Mutating an antibody Fv against a DUF2007 domain-containing protein

The target is a DUF2007 domain-containing protein from Erysipelotrichaceae.

Target sequence: MLTIFNRVVVYSTYTKENLERVKEILDKENIEYLVRTTKSEFGYDELGDAYQLYVHEKDVEEAQRFVTEVLFPKHE

Starting Fv, numbered sequentially along each chain, with H: marking heavy-chain residues, L: light-chain residues and no prefix the target's: VH: EVQLVESGAEVKKPGSSVKVSCKASGGTLNFYPISWVRQAPGQGLEWMGGILPIDGITNYAQKFQGRVTITADRSTSTVYMELSGLRSEDTAVYYCARHNVLGPANKIDLWGRGTLVTVSS VL: QSVLTQPPSASGTPGQRVTISCSGSSSNIGSDSVYWYQQLPGTAPKLLIYRDNKRPSGVPDRFSGSKSGTSASLAISGLRSEDEADYYCATWDYSLDAYVFGGGTKLTVL

Here is the predicted structure of the unmutated complex.
Amino acid sequence: MLTIFNRVVVYSTYTKENLERVKEILDKENIEYLVRTTKSEFGYDELGDAYQLYVHEKDVEEAQRFVTEVLFPKHE
Amino acid sequence: EVQLVESGAEVKKPGSSVKVSCKASGGTLNFYPISWVRQAPGQGLEWMGGILPIDGITNYAQKFQGRVTITADRSTSTVYMELSGLRSEDTAVYYCARHNVLGPANKIDLWGRGTLVTVSS
Amino acid sequence: QSVLTQPPSASGTPGQRVTISCSGSSSNIGSDSVYWYQQLPGTAPKLLIYRDNKRPSGVPDRFSGSKSGTSASLAISGLRSEDEADYYCATWDYSLDAYVFGGGTKLTVL
């Protein structure tokens, strides 16, 4: 169970499409995650909303491997 | 280099309240969970509660529920702990502690130097 | 008293190996990672072990952690006089919805 005291950031993006792709693989692999959205504040409009994906620290290595596979697939 | 700067020592009367602040000297606390941990003279560490400043999520140890309030001012990157209904057994050093979440573990990587609060009549 | 039970004291002679136990439950040590802190006299605590058995940079490899079931252990090999300190285990407790510290162990080096 994720709390603010046992979770770590495994992926950060400004791209909702990439976030959804990562969420999809973590769902498939039954890795619990939480997404935080940091809204674009006044005067900082170029990047839009930021998305941070957290997993339990016990899952960080497995989650990082799946994130890498989604973003940099072996089928070059 | 980031340091946690806590407010100065305080002497308080029983029944009053104290509010201790914790601020980063060169960065932000807003994205890191911040714990408050106290230590009475000659005693062990006691977790009081914590906050994630960016979204205001708090957790409190049951012992302090109803007496402790932890808040954050995101614009100044400052976290506060207020303890009410003070008693002599609340005499302790009060530490703020930052949890780093940008690595393989959620670990406290930074402690304030502590704020001595003395409750005496 | 403390949700996590540690012996109040431990002792050893220089060069020996000492272990400090931390006993919890399925709602804490059995379900989440264990952390160890060292507190030298008059100072703030310092992280010694994270995620049960990992050392942060700068912590000597003579410090090691382990966990089995609902209990954790800190081992200090090659004991030195500067290891004389208080040692605390800590973890999250899902039943209490709180972070918890053990009662602490005062280590004396004879």
């Amino acid at each position: 169970m994720l709390t603010i005291f046992n979770r770590v950031v495994v992926y950060s993006t400004y791209t909702k499409e990439n976030l959804e792709r990562v969420k999809e693989i973590l769902d498939k692999e039954n890795i619990e995650y939480l997404v935080r959205t940091t809204k674009s504040e006044f005067g900082y409009d170029e990047l839009g909303d930021a998305y941070q994906l957290y997993v339990h620290e016990k899952d960080v290595e497995e989650a990082q491997r799946f994130v890498t596979e989604v973003l940099f697939p072996k089928h070059e | 280099e980031v340091q946690l700067v806590e407010s100065g020592a305080e002497v308080k009367k029983p029944g009053s309240s104290v509010k201790v602040s914790c601020k980063a000297s060169g960065g932000t606390l807003n994205f890191y969970p911040i714990s408050w941990v106290r230590q009475a003279p000659g005693q062990g560490l006691e977790w009081m509660g914590g906050i994630l400043p960016i979204d205001g999520i708090t957790n409190y140890a049951q012992k302090f529920q109803g007496r402790v309030t932890i808040t954050a001012d995101r614009s100044t990157s400052t976290v506060y702990m207020e303890l009410s209904g003070l008693r002599s057994e609340d005499t302790a050093v009060y530490y703020c502690a930052r949890h780093n979440v940008l690595g393989p573990a959620n670990k406290i990587d930074l402690w304030g130097r502590g704020t001595l609060v003395t409750v005496s009549s | 008293q403390s949700v996590l039970t540690q012996p109040p004291s431990a002792s050893g002679t220089p060069g020996q190996r000492v272990t400090i136990s931390c006993s919890g439950s399925s709602s804490n040590i059995g379900s989440d990672s264990v952390y160890w802190y060292q507190q030298l006299p008059g100072t703030a605590p310092k992280l010694l072990i994270y995620r049960d058995n990992k050392r942060p940079s700068g912590v000597p490899d003579r410090f090691s952690g382990s966990k089995s079931g609902t209990s954790a252990s800190l081992a200090i090999s090659g004991l030195r006089s500067e290891d004389e300190a208080d040692y605390y285990c800590a973890t999250w407790d899902y039943s209490l919805d709180a972070y918890v510290f053990g009662g602490g162990t005062k280590l004396t080096v004879l």

All structures and binding outcomes here are computed predictions, not experimental measurements.

The first mutant changes A to K at position H:105 and D to H at position L:32. The thing to know about this pair is that it greatly weakens the predicted interaction. In the starting design, our template, H:A105 grazes V8 and E57, while L:D32 hydrogen-bonds to N6 and H56. The mutant has no reliable modelled pose, so crowding by lysine and disruption of those bonds are only possible explanations.

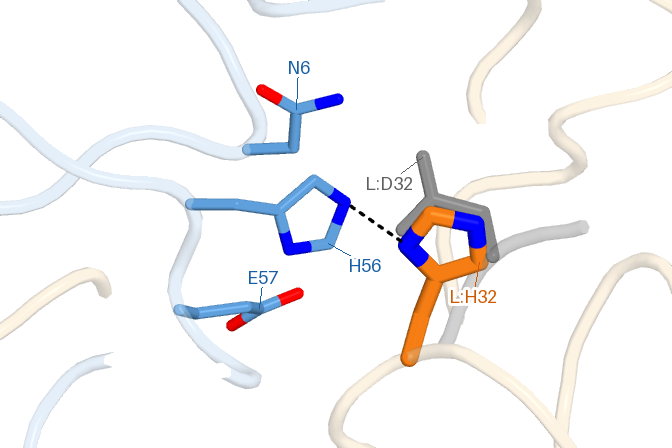
D to H at L:32 beside N6, H56 and E57, with the old side chain gray, the new one orange and target residues blue. These views use one predicted model apiece and draw its polar contacts as dashes; the description keeps to bonds found in a majority of the models.

For V to D at H:101 with P to K at H:104, the predicted call is better. Position H:101 keeps its backbone hydrogen bond to the backbone of V9. Where proline only brushed V8, E57 and V60, the long, flexible H:K104 reaches Q64 and hydrogen-bonds to it. That bond may help, although neither mutation is tested alone. This mutant becomes the template.

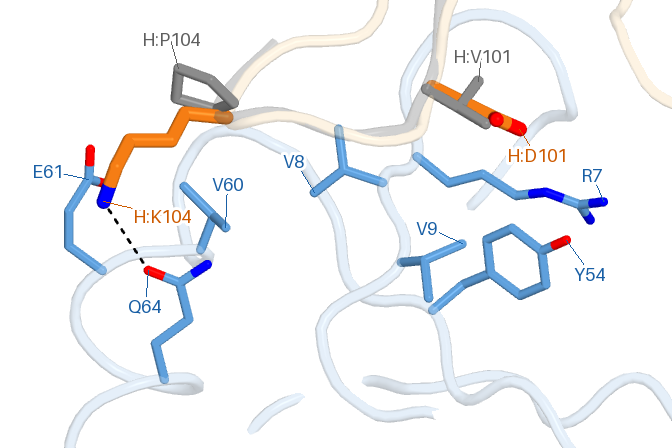
V to D at H:101 and P to K at H:104, with V8, V9, V60, E61 and Q64.

The binder bearing F to Y at H:31 and D to A at H:101 is predicted to underperform the template. The tyrosine makes slight contact with E41, where phenylalanine had no consistent partner, and alanine preserves the backbone bond to V9. These contacts do not explain the decline, and the template stands.

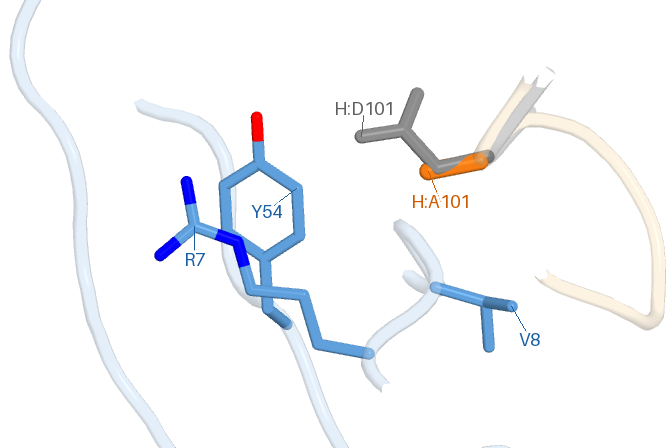
D to A at H:101, with R7, V8 and Y54.

Changing A to S at H:105 and S to T at L:33 appears to impair modelled binding. H:S105 grazes V8 and E57 much as alanine did. L:T33 keeps the hydroxyl that bonds to E57 and, a methyl group larger, also rests against K58. Elsewhere, H:D101 loses its bond to V9 and L:Y35 its packing against E57. The cost cannot be assigned to either mutation, and neither is adopted here.

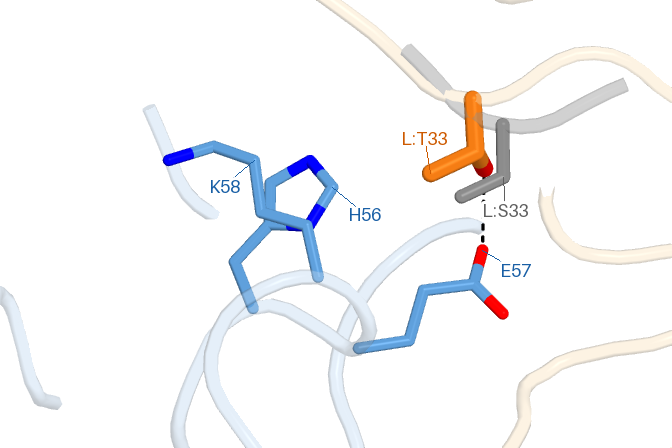
S to T at L:33, with H56, E57 and K58.

Pairing S to T at L:33 with W to N at L:92 greatly strengthens the predicted interaction. Threonine again bonds to E57 and lies against K58. The large tryptophan ring had pressed on T3 and F5, whereas asparagine only skims T3, F5 and N6. The backbone of L:S31 gains a hydrogen bond to K58, L:D32 settles against H56, and H:K104 against V60.

L:Y94 loses its bond to N6, and the V9 bond and L:Y35 packing disappear as in the previous mutant, so those two losses alone are unlikely to explain that decline. Removing bulk at L:92 may let the light chain seat better, but the gain belongs to the pair, which enters the template.

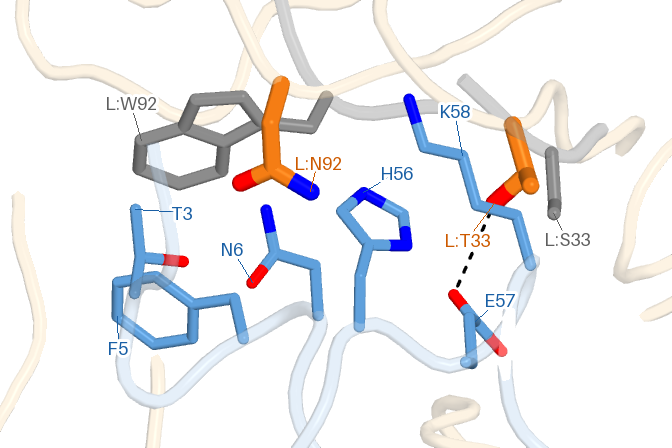
S to T at L:33 and W to N at L:92, with T3, F5, N6, H56, E57 and K58.

With Y to L at L:35 and R to T at L:51, the predicted call is far worse. Leucine cannot replace the tyrosine's hydrogen bond to E57. Threonine does bond to E57, but gives up the arginine's packing there and its salt bridge to E61. H:I57 and H:N59 also come away from I4 and F5, and L:S31 from K58. New hydrogen bonds from L:N92 to T3 and from L:Y94 to M1 and N6 apparently cannot compensate. The template is kept.

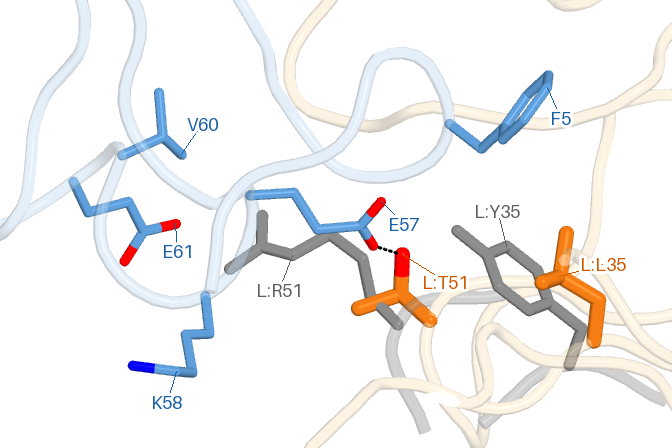
R to T at L:51 and Y to L at L:35, with F5, E57, K58, V60 and E61.

A mutant carrying I to L at H:51 and D to Y at H:55 falls far below the template in predicted binding and is set aside. H:I51 has only marginal contact with I4, but H:D55 lies against R36 and forms a salt bridge with it. Neutral tyrosine cannot supply that charge pairing, a plausible cause, though no dependable pose is available to check it.

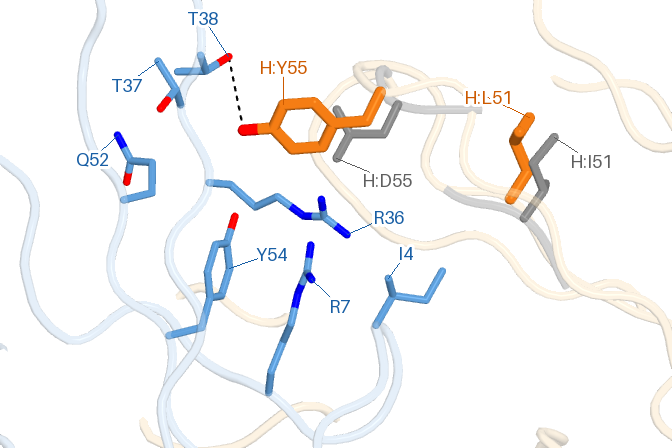
D to Y at H:55 and I to L at H:51, with I4, R7, R36 and Y54.

R to S at L:51 together with N to R at L:92 appears to impair modelled binding severely. Serine is too short and lacks the charge to reproduce the arginine's hold on E57 and E61. The new arginine, meanwhile, puts bulk and charge beside T3, F5 and N6. Either could be responsible, since the complex is not placed with confidence, and both are discarded.

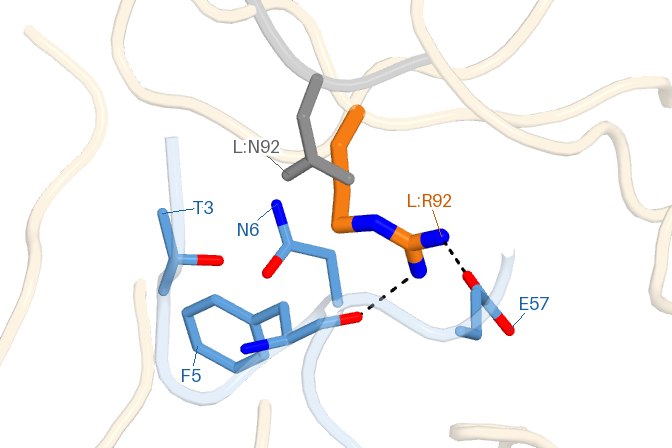
N to R at L:92, with T3, F5, N6 and E57.

Changing N to D at H:59 and D to E at L:32 weakens the predicted interaction. H:D59 still lies against F5, and L:E32 keeps the bonds to N6 and H56 without the close approach of like charges at E57. H:I54 gains contact with R36 and the bonds to V9 and Q64 return, while H:K104 leaves V60 and L:Y94 leaves M1. The contacts give no clear reason, though a charge beside the nonpolar F5 ring may be costly. The template is unchanged.

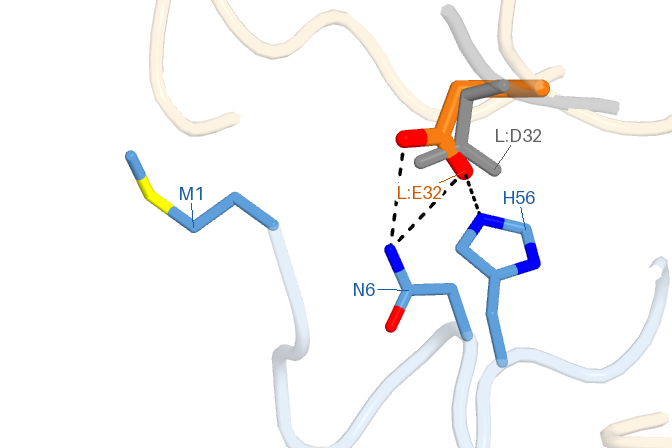
D to E at L:32, with M1, N6 and H56.

For I to V at H:54 with G to P at H:103, the predicted verdict is much worse. The original residues make only glancing contacts, H:I54 with R36 and H:G103 with V8 and V9, and the mutant's pose is uncertain. Proline forbids many backbone angles open to glycine, so it may distort the third heavy-chain loop. Neither mutation is retained.

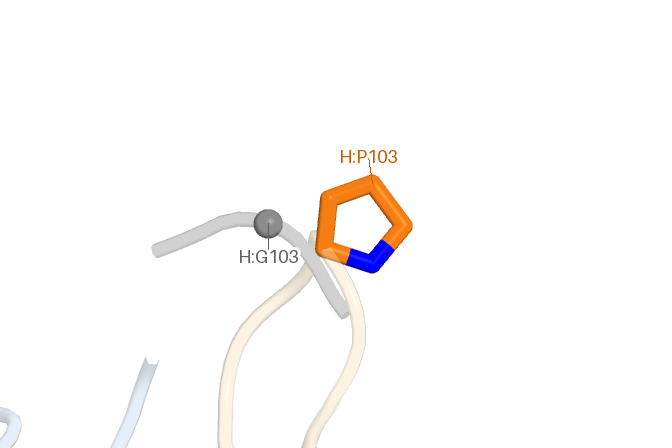
G to P at H:103, overlaid on the template's pose, with no target residue near enough to draw.

The binder bearing Y to V at L:35 and R to H at L:51 is expected to underperform the template by a wide margin, and is dropped. Valine has no hydroxyl to offer E57, and histidine, shorter than arginine and mostly neutral, is a poor partner for E61. No trustworthy pose emerges, but the result fits a need for long hydrogen-bond donors at this acidic patch.

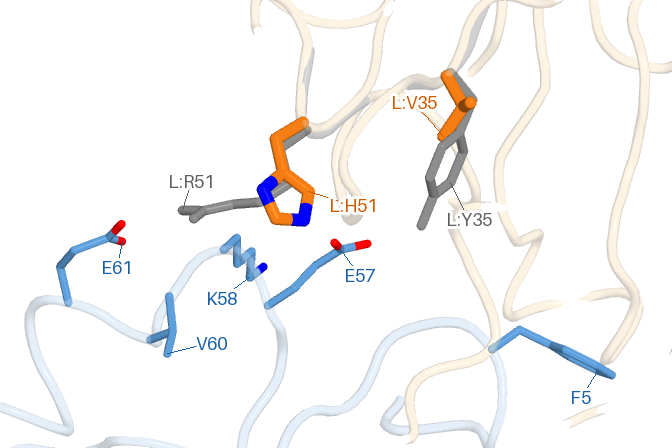
R to H at L:51 and Y to V at L:35, overlaid on the template's pose, with F5, E57, K58, V60 and E61.

S to M at H:35 with D to Y at L:32 appears to damage predicted binding badly. H:S35 sits at the edge of F5, where methionine may not fit, and tyrosine replaces the compact carboxylate that bonds to N6 and H56. Without a reliable pose, both explanations remain conjecture. The template stays.

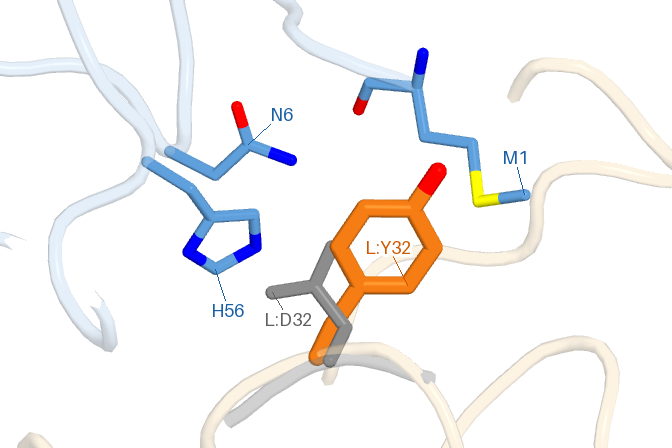
D to Y at L:32, overlaid on the template's pose, with M1, N6 and H56.

The combination of D to K at H:55 and Y to F at L:35 sharply weakens the predicted interaction and is not kept. Lysine would face R36 with a like charge in place of a salt bridge, and phenylalanine lacks the hydroxyl that bonds to E57. Both changes remove polar partners, but the pose is unresolved and their effects cannot be separated.

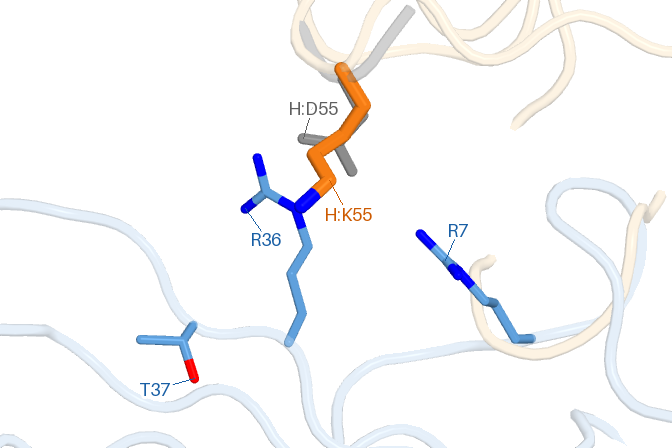
D to K at H:55, overlaid on the template's pose, with R7, R36 and T37.

For G to P at H:50 with N to H at L:92, the predicted call is far worse. Both new residues make fuller contact than the old, proline with I4 and F5, histidine with T3 and F5. Contacts with V9 and N6 also grow. However, H:P33 loses F5, H:L52 loses I4, and H:D55 no longer rests against R36. The added bulk seems to displace established packing, and the template is retained.

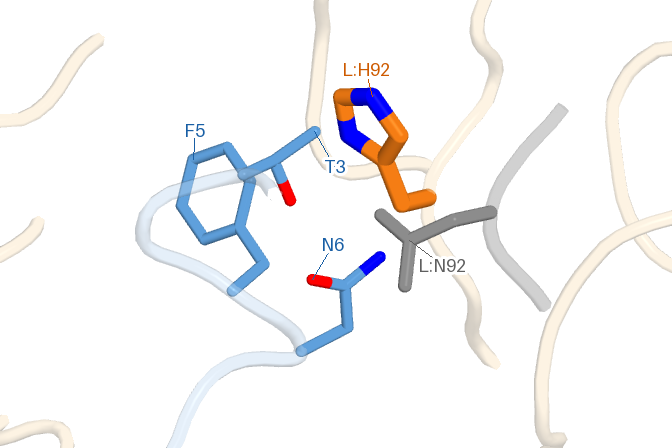
N to H at L:92, with T3, F5 and N6.

A mutant with P to I at H:33 and R to Y at L:51 is predicted to bind far less well than the template. H:P33 fits against I4 and F5, and a branched, larger residue may upset that fit. Tyrosine cannot form the salt bridge to E61. No convincing pose is found to distinguish these possibilities, and the mutant is left behind.

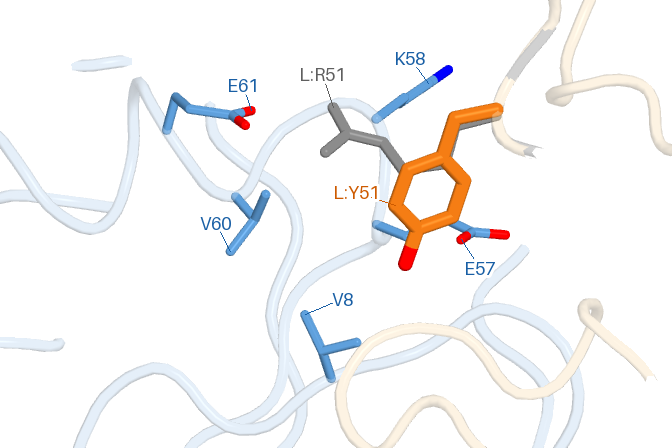
R to Y at L:51, overlaid on the template's pose, with V8, E57, K58, V60 and E61.

The best design overall carries V to D at H:101, P to K at H:104, S to T at L:33 and W to N at L:92. Its modelled interface is confident, and its predicted binding is far better than that of the starting Fv.

Final sequence: VH: EVQLVESGAEVKKPGSSVKVSCKASGGTLNFYPISWVRQAPGQGLEWMGGILPIDGITNYAQKFQGRVTITADRSTSTVYMELSGLRSEDTAVYYCARHNDLGKANKIDLWGRGTLVTVSS VL: QSVLTQPPSASGTPGQRVTISCSGSSSNIGSDTVYWYQQLPGTAPKLLIYRDNKRPSGVPDRFSGSKSGTSASLAISGLRSEDEADYYCATNDYSLDAYVFGGGTKLTVL

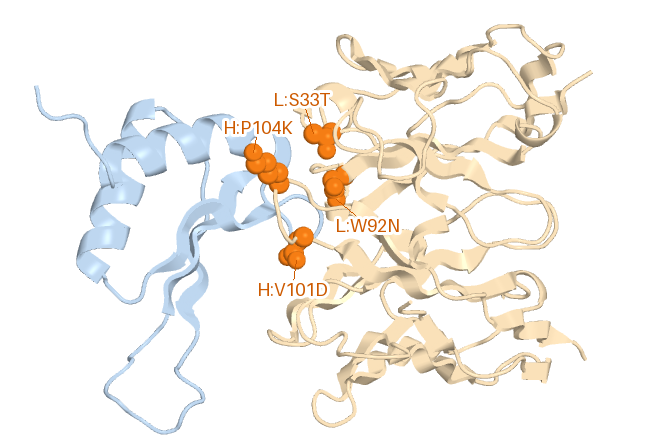
The final complex, with the target pale blue, the binder pale orange and side chains that differ from the start as orange spheres.

The predictions favor a close, largely nonpolar fit around the target's I4 and F5, supplied by H:P33, H:W47, H:L52, H:I57, H:N59 and H:H99, with H:N106 bonding to the backbone of I4 and R7. They favor donors around the helical residues E57, K58 and E61: hydroxyls at L:33 and L:35, and arginine at L:51. Aspartate suits H:55, opposite R36, and L:32, beside N6 and H56. Lysine at H:104 lies against V60, and a small polar residue serves at L:92.

Because every mutant carries paired changes, these preferences are inferences. The predictions argue against replacing L:R51, L:Y35, L:D32 or H:D55, against proline at H:50 or H:103, and against added bulk around F5, even where it creates new contacts.